# A nanobody against a winged helix-turn-helix regulator, swap by swap

The target is a winged helix-turn-helix transcriptional regulator from Salipaludibacillus.

Target sequence: MKVANSKSLTDYAQLFKLMNDENRLKILLYLNEKELCVCNIIDLLDMSQPAVSQHLKRLRDASLIKMRSHGQWKFYSLNERGPHSEFVKKILAELPSAREEVDALNSNGKLVICTTVE

Starting binder, a nanobody numbered straight along its chain: QVKLQESGGGLVQPGESLTLSCAVSVRGASILGMGWYRQAPGKQREMVASIYFDDDIYYLDSVKGRFTVSRDNTKNTVKLQMNSLKPEDTAIYYCNAGTHSSKLSYQYWGQGTQVTVSS

Predicted structure:
């Protein structure tokens, strides 16, 4: 994949193949709203941890998302400076919004924060 | 319910090795990360090493190359192999696990085990 030139049809075909999955589109839509812990992504997708991990790996390997750790938690965000980032943002803007689903995590007190259970 | 039990601490000479072990008993939750923190007197607790659900590993810079974290997924056990120990490694070492179940996420701590490296 050419890094500095995003005009290759091969590069776009690989991006479309990656995005041709409902669950990966959902992940991108959720992360377009805000950074999320893997816990919240699992909850939003209602999928097993291994299945979510595989999707996140594919998106991360393609540099569409970023990861950081805090404590025992992994947090993911959309990679706004990655390859195809502006094109992906345009695609997501045309899709049904995930804002209400993500906002419901906050209002229900389900958004993961780093807390210690005593 | 999550329970953590550490073992393996002790008193050693500089350059020697210790292996810490932590058994994590988990019911009805997934473990997202397991690892070790340490706290020296008068200092803040710091993460030493951790292994995550996707097998990514974190090490504190000062222990890289000397410490190795590993886990046994069948027993939910995390180990910390500590080689080439230095007096600066003296601390109480705590096992820590992050869990998730039914939209609830918690961190759990063991009671701690003392590691002392004589100067």

Everything below, both the structures and the effects on binding, comes from computational prediction at the interface, not from laboratory measurement.

## S102R

After S102R, the binder likely binds about as before. Position 102 lies in CDR3, where Ser102 has no steady contact with the target. Arg102 only grazes the target's Asp43. Nearby, the binder's Tyr52 gains packing on the target's Ser69, while Leu32 loses its packing on Cys39. Arginine and aspartate carry opposite charges, but so light a contact probably adds little. The swap is not kept, and the starting design remains the best design so far.

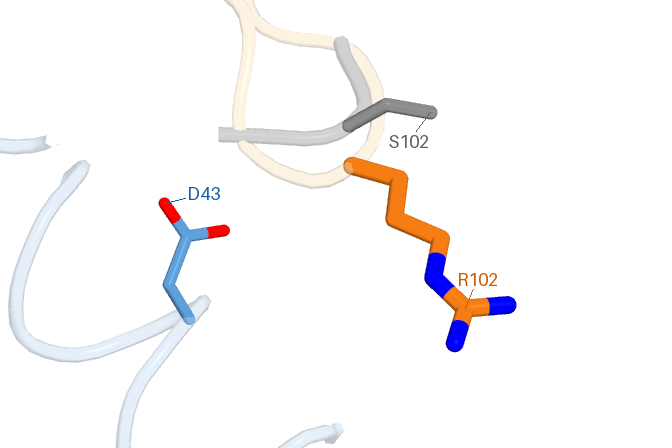
The S102R swap near the target's Asp43, with the old side chain in gray, the new one in orange and the target in blue. These views use one predicted model apiece and draw its polar contacts as dashes; the text follows the consensus of the predictions, so the two can differ.

## Q107E

When Q107E is modeled, the complex with the target is stabilized. This residue sits late in CDR3, where Gln107 packs against the target's Trp73. Glu107 touches the same tryptophan only lightly. The swap adds a negative charge and thins the contact, so the listed contacts do not explain the predicted gain. Glu107 is carried forward all the same.

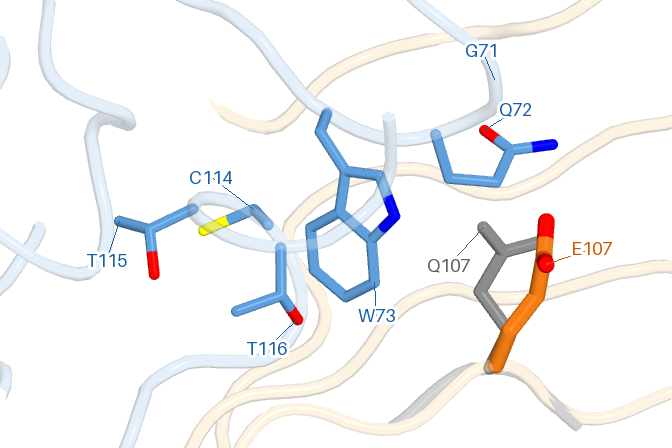
The Q107E swap, shown with the target's Gly71, Gln72, Trp73, Cys114, Thr115 and Thr116.

## L32M

For L32M, the predicted change in binding is a large increase. Position 32 is in CDR1. Leu32 packs on the target's Cys39, Gln49 and Trp73; Met32 keeps Cys39 and Trp73, and exchanges Gln49 for Ile42. Both side chains are hydrophobic, but methionine's is longer and more flexible, which may let it settle better among these largely nonpolar neighbors. Met32 joins Glu107 in the best design so far.

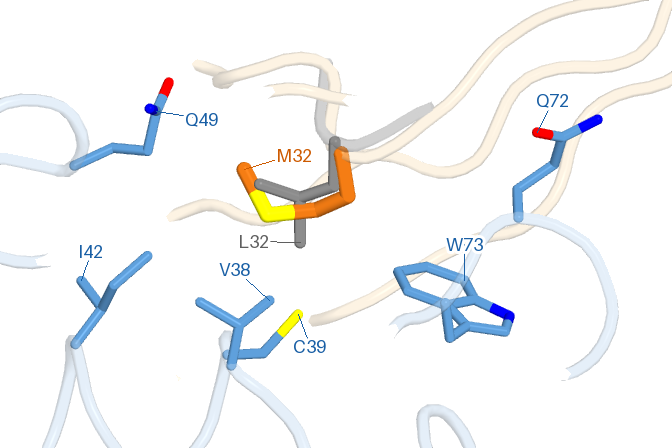
The L32M swap among the target's Val38, Cys39, Ile42, Gln49, Gln72 and Trp73.

## S102R, with Met32 and Glu107 in place

Versus the best design so far, the S102R variant is probably an equally good binder. In this background Ser102 lightly touches the target's Asp43 and Lys110. Arg102 keeps only the light touch on Asp43. As in the first step, the arginine finds no firm partner, which may be why its charge makes no predicted difference. Ser102 stays.

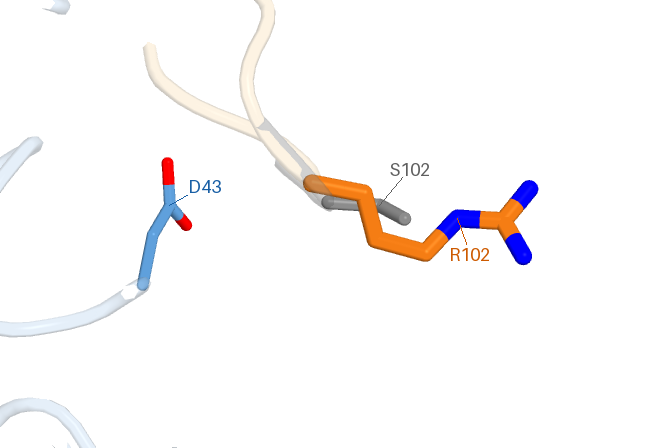
The S102R swap in the later background, beside the target's Asp43.

## T99I

After T99I, the binder likely binds as before. Position 99 is in CDR3, and both Thr99 and Ile99 make only slight contact with the target's Trp73. The clearer change is at the binder's Glu107, which gains a hydrogen bond to Trp73 and packs on it. Those added contacts do not translate into a predicted gain, and the contact list does not say why. Thr99 stays.

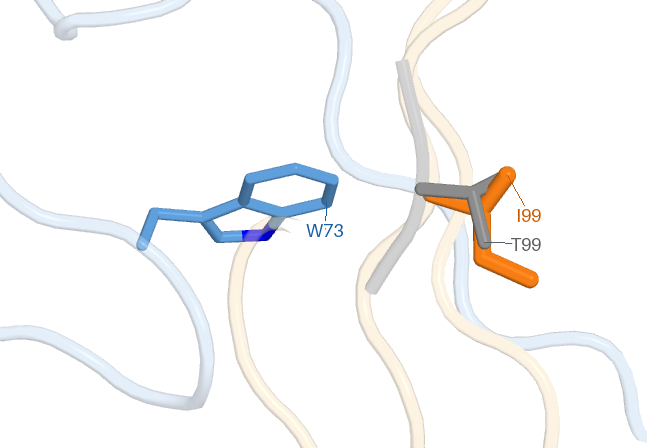
The T99I swap beside the target's Trp73.

## S102R/K103Y/S105A/E107L

When S102R/K103Y/S105A/E107L is modeled, the complex is stabilized. All four positions are in CDR3. Arg102 now packs on the target's Asp46 and forms a salt bridge with it, a firmer partnership than it found in either single swap. Tyr103 keeps the backbone hydrogen bond to Asp43 that Lys103 made, still packs on Asp43, and adds packing on Leu105 and Lys110. Ala105 packs on Trp73, as Ser105 did. Leu107 replaces Glu107's light touch on Trp73 with packing that also takes in Gln72, Thr115, Thr116 and Val117.

Elsewhere, the binder's Asn96 gains a backbone hydrogen bond to Gln72 and His100 packs on Ile42, while Met32 gives up its packing on Ile42. The broader contact and the new charge pair may both help, but the swaps arrive together, so none can be credited alone. All four are carried forward.

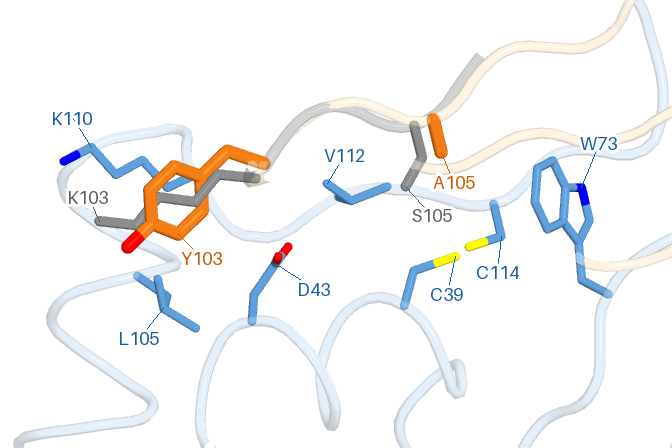
The S105A and K103Y swaps, with the target's Cys39, Asp43, Trp73, Leu105, Lys110, Val112 and Cys114.

## F53L

For F53L, the predicted change in binding is a large decrease. Phe53, in CDR2, packs on the target's Val38, Gln49, Ser53 and Lys74. Leu53 keeps only Gln49. Other contacts go too: the binder's Tyr52 loses Ser69, Asp54 loses its packing on Lys74, and Asn96 loses its backbone hydrogen bond to Gln72. Leucine is hydrophobic but smaller and not aromatic, so it probably cannot cover the surface that phenylalanine does. Phe53 stays.

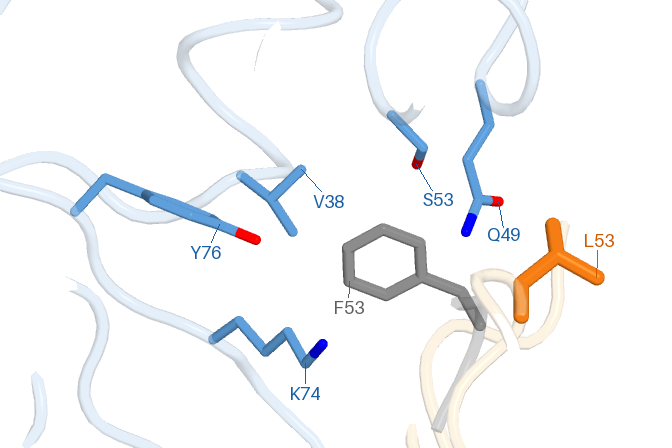
The F53L swap, shown with the target's Val38, Gln49, Ser53, Lys74 and Tyr76.

## Y52F

Versus the best design so far, the Y52F variant is probably an equally good binder. Tyr52, in CDR2, packs on the target's Ser69, Gln72 and Lys74, and its side chain hydrogen-bonds to the backbone of Gly71. Phe52 keeps all the packing and loses the hydrogen bond, because it has no hydroxyl group. The aromatic ring may therefore matter more here than that one bond. With no predicted advantage, the swap is not kept.

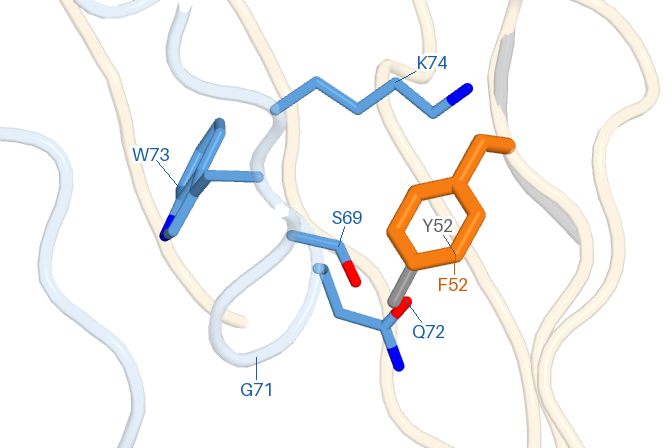
The Y52F swap near the target's Ser69, Gly71, Gln72, Trp73 and Lys74.

## M32S/Y52D/F53L/N96Q

After M32S/Y52D/F53L/N96Q, the binder likely binds far more loosely. Before the change, Met32 packs on the target's Cys39 and Trp73, Tyr52 and Phe53 make the CDR2 contacts already described, and Asn96 in CDR3 packs on Gln72 and hydrogen-bonds to it through both backbone and side chain. Afterward the model cannot place the binder reliably, so there are no trustworthy new contacts to read.

F53L was predicted to be harmful by itself, and probably contributes here. The set also removes hydrophobic bulk at positions 32 and 52, but the shares of the other three swaps cannot be separated. None is kept.

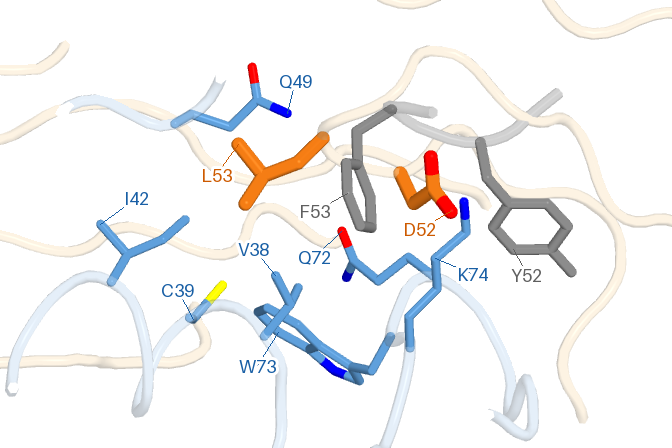
The F53L and Y52D swaps, with the target's Val38, Cys39, Ile42, Gln49, Gln72, Trp73 and Lys74.

## G33P

When G33P is modeled, the complex is strongly destabilized. Gly33, in CDR1, has no side chain to offer; its contribution is a hydrogen bond between its own backbone and that of the target's Gln72. With Pro33 the predicted placement becomes unreliable, and that bond can no longer be counted on. Proline's ring restricts the backbone, which may not suit a position where the backbone itself makes the contact. Gly33 stays.

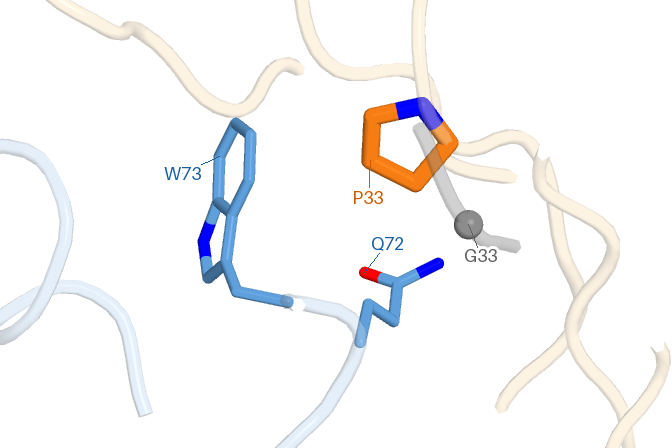
The G33P swap beside the target's Gln72 and Trp73.

## M34H

For M34H, the predicted change in binding is a decrease. Met34, also in CDR1, makes a backbone hydrogen bond to the target's Gln72, and His34 still makes it. The difference lies around it: the binder's Tyr37 gains a hydrogen bond to Gln72, while Asn96 loses both of its own. Histidine is more polar than methionine, and may disturb the arrangement that lets Asn96 hold Gln72. Met34 stays.

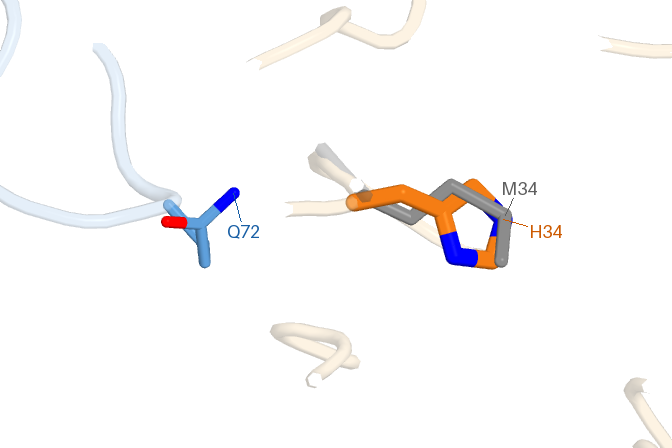
The M34H swap near the target's Gln72.

## R102G

Versus the best design so far, the R102G variant is probably a much weaker binder. Arg102 packs on the target's Asp46 and forms a salt bridge with it; Gly102 has no steady contact with the target. Two backbone hydrogen bonds also vanish, from the binder's Asn96 to Gln72 and from Tyr103 to Asp43. Glycine has neither charge nor side-chain bulk, so losing the partnership with Asp46 is a likely part of the cost. Arg102 stays.

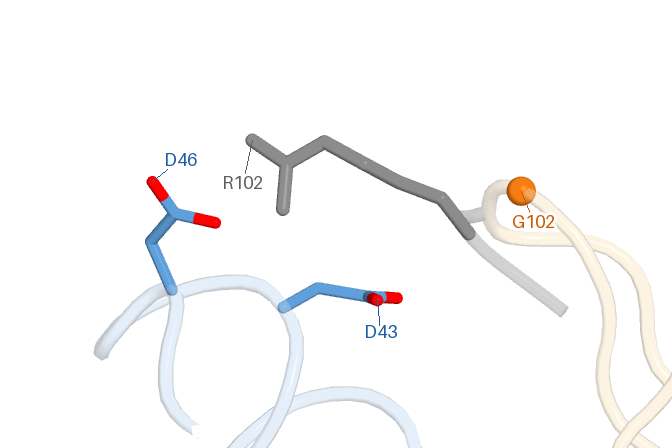
The R102G swap, shown with the target's Asp43 and Asp46.

## T99I, with Arg102, Tyr103, Ala105 and Leu107 in place

After T99I, the binder likely binds tighter. This same swap made no predicted difference in the earlier background. Ile99, like Thr99, still only brushes the target's Trp73. The one gain listed is elsewhere, where the binder's Met32 packs on Ile42 again. Isoleucine is more hydrophobic than threonine and may fit better beside the remodeled CDR3, but the contacts give only thin support for that. Ile99 is carried forward.

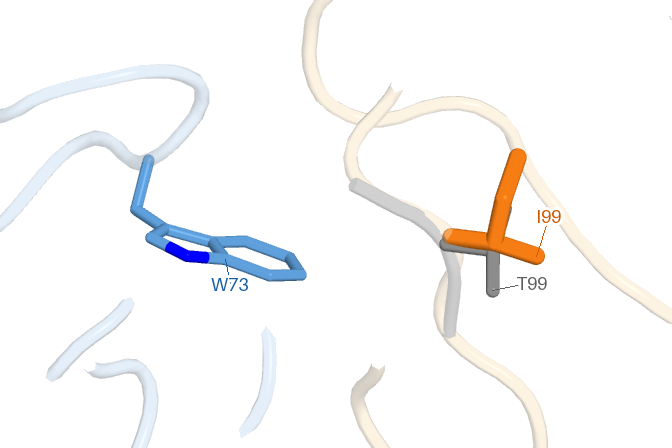
The T99I swap in the later background, beside the target's Trp73.

## G35D/Y52F/F53S/G98T

When G35D/Y52F/F53S/G98T is modeled, the complex is strongly destabilized. Gly35 in CDR1 lightly touches the target's Gln72, and Gly98 in CDR3 lightly touches Gln72 and Trp73. Phe53 now packs on Tyr76 as well as on Val38, Gln49, Ser53 and Lys74. The variant has no dependable predicted placement.

Y52F was neutral alone in an earlier background, so it is a less likely culprit. Replacing Phe53 with small, polar serine probably hurts, but the added side chains at the two glycines could also contribute. None of the swaps is kept.

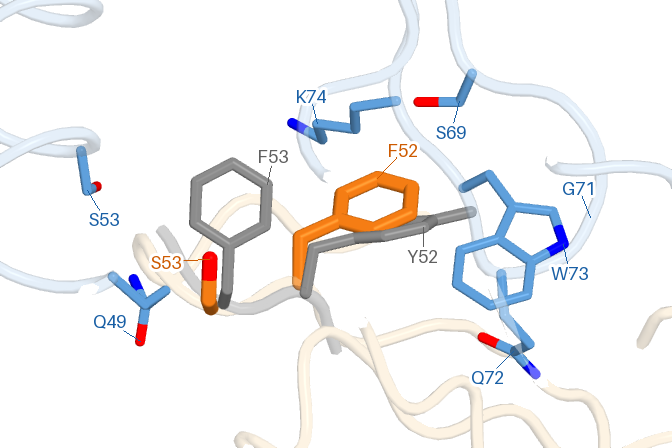
The Y52F and F53S swaps, laid onto the earlier design's pose, with the target's Gln49, Ser53, Ser69, Gly71, Gln72, Trp73 and Lys74.

## G35Y/S50R/F53A/G98A

For G35Y/S50R/F53A/G98A, the predicted change in binding is a large decrease. Beforehand, Ser50 in CDR2 hydrogen-bonds to the target's Gln72, Phe53 covers its broad patch, and the two glycines make their light contacts. Afterward the binder's position is too uncertain for any new contact to be trusted. Alanine is far smaller than phenylalanine, so lost packing at position 53 is a plausible contributor. The larger side chains at positions 35 and 50 may matter too, and nothing here separates them. The best design so far is unchanged.

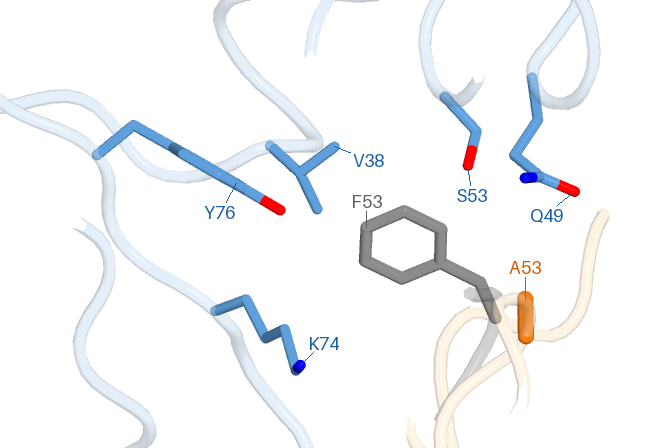
The F53A swap, laid onto the earlier design's pose, with the target's Val38, Gln49, Ser53, Lys74 and Tyr76.

## G35D/Y52W/D54N/N96R

Versus the best design so far, the G35D/Y52W/D54N/N96R variant is probably a far weaker binder. Asp54 in CDR2 starts with packing and a salt bridge to the target's Lys74, Tyr52 packs close by, and Asn96 holds Gln72. Once again, the model settles on no reliable arrangement. Asparagine is neutral, so it cannot keep Asp54's salt bridge, which may be part of the loss. The effects of the other three swaps remain entangled with it. None is carried forward.

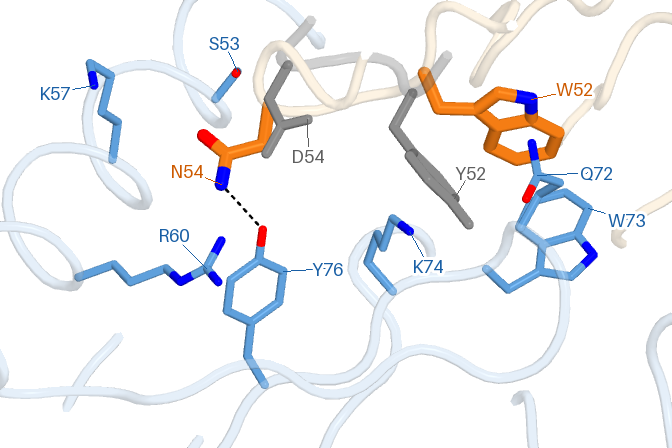
The Y52W and D54N swaps, with the target's Ser53, Lys57, Arg60, Gln72, Trp73, Lys74 and Tyr76.

## The best design overall

The best design overall is the one reached with the second T99I swap. It differs from the start by L32M, T99I, S102R, K103Y, S105A and Q107L, and is predicted to bind far better than the starting design.

Final binder sequence: QVKLQESGGGLVQPGESLTLSCAVSVRGASIMGMGWYRQAPGKQREMVASIYFDDDIYYLDSVKGRFTVSRDNTKNTVKLQMNSLKPEDTAIYYCNAGIHSRYLAYLYWGQGTQVTVSS

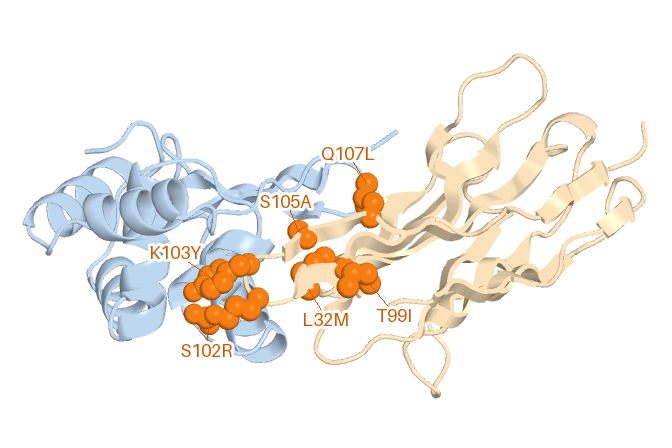
The whole final complex, with the target in pale blue, the binder in pale orange and the side chains that differ from the start as orange spheres.

## What this target wants from a binder

The predictions favor a large aromatic side chain at position 53, where phenylalanine spans the target's Val38, Gln49, Ser53, Lys74 and Tyr76. Leucine alone is predicted to be much worse, and the sets containing serine or alanine there also fail. At position 52 an aromatic ring appears sufficient, since phenylalanine matches tyrosine; aspartate and tryptophan were tried only within failing groups.

Near Cys39, Ile42 and Trp73, the predictions favor a flexible hydrophobic residue at position 32, with methionine ahead of leucine. Gln72 is best met by keeping Gly33, Met34 and Asn96. Proline at 33 and histidine at 34 are predicted to hurt, while the changes at 96 were never isolated.

Charge should complement the target. Arg102 suits Asp46 once the surrounding CDR3 has changed, though it brought no benefit before that. Asp54 and Asp56 both face Lys74, which argues for keeping them acidic, although Asp56 was never varied and Asp54 only in a group.

Along the rest of CDR3, Tyr103, Ala105 and Leu107 work as a set with Arg102, and their separate shares are unknown. Ile99 helps only in that later setting. The predictions give reason to avoid shrinking Phe53, stiffening Gly33 or removing Arg102, and to be cautious about adding side chains at Gly35 and Gly98, which were changed only in groups that failed.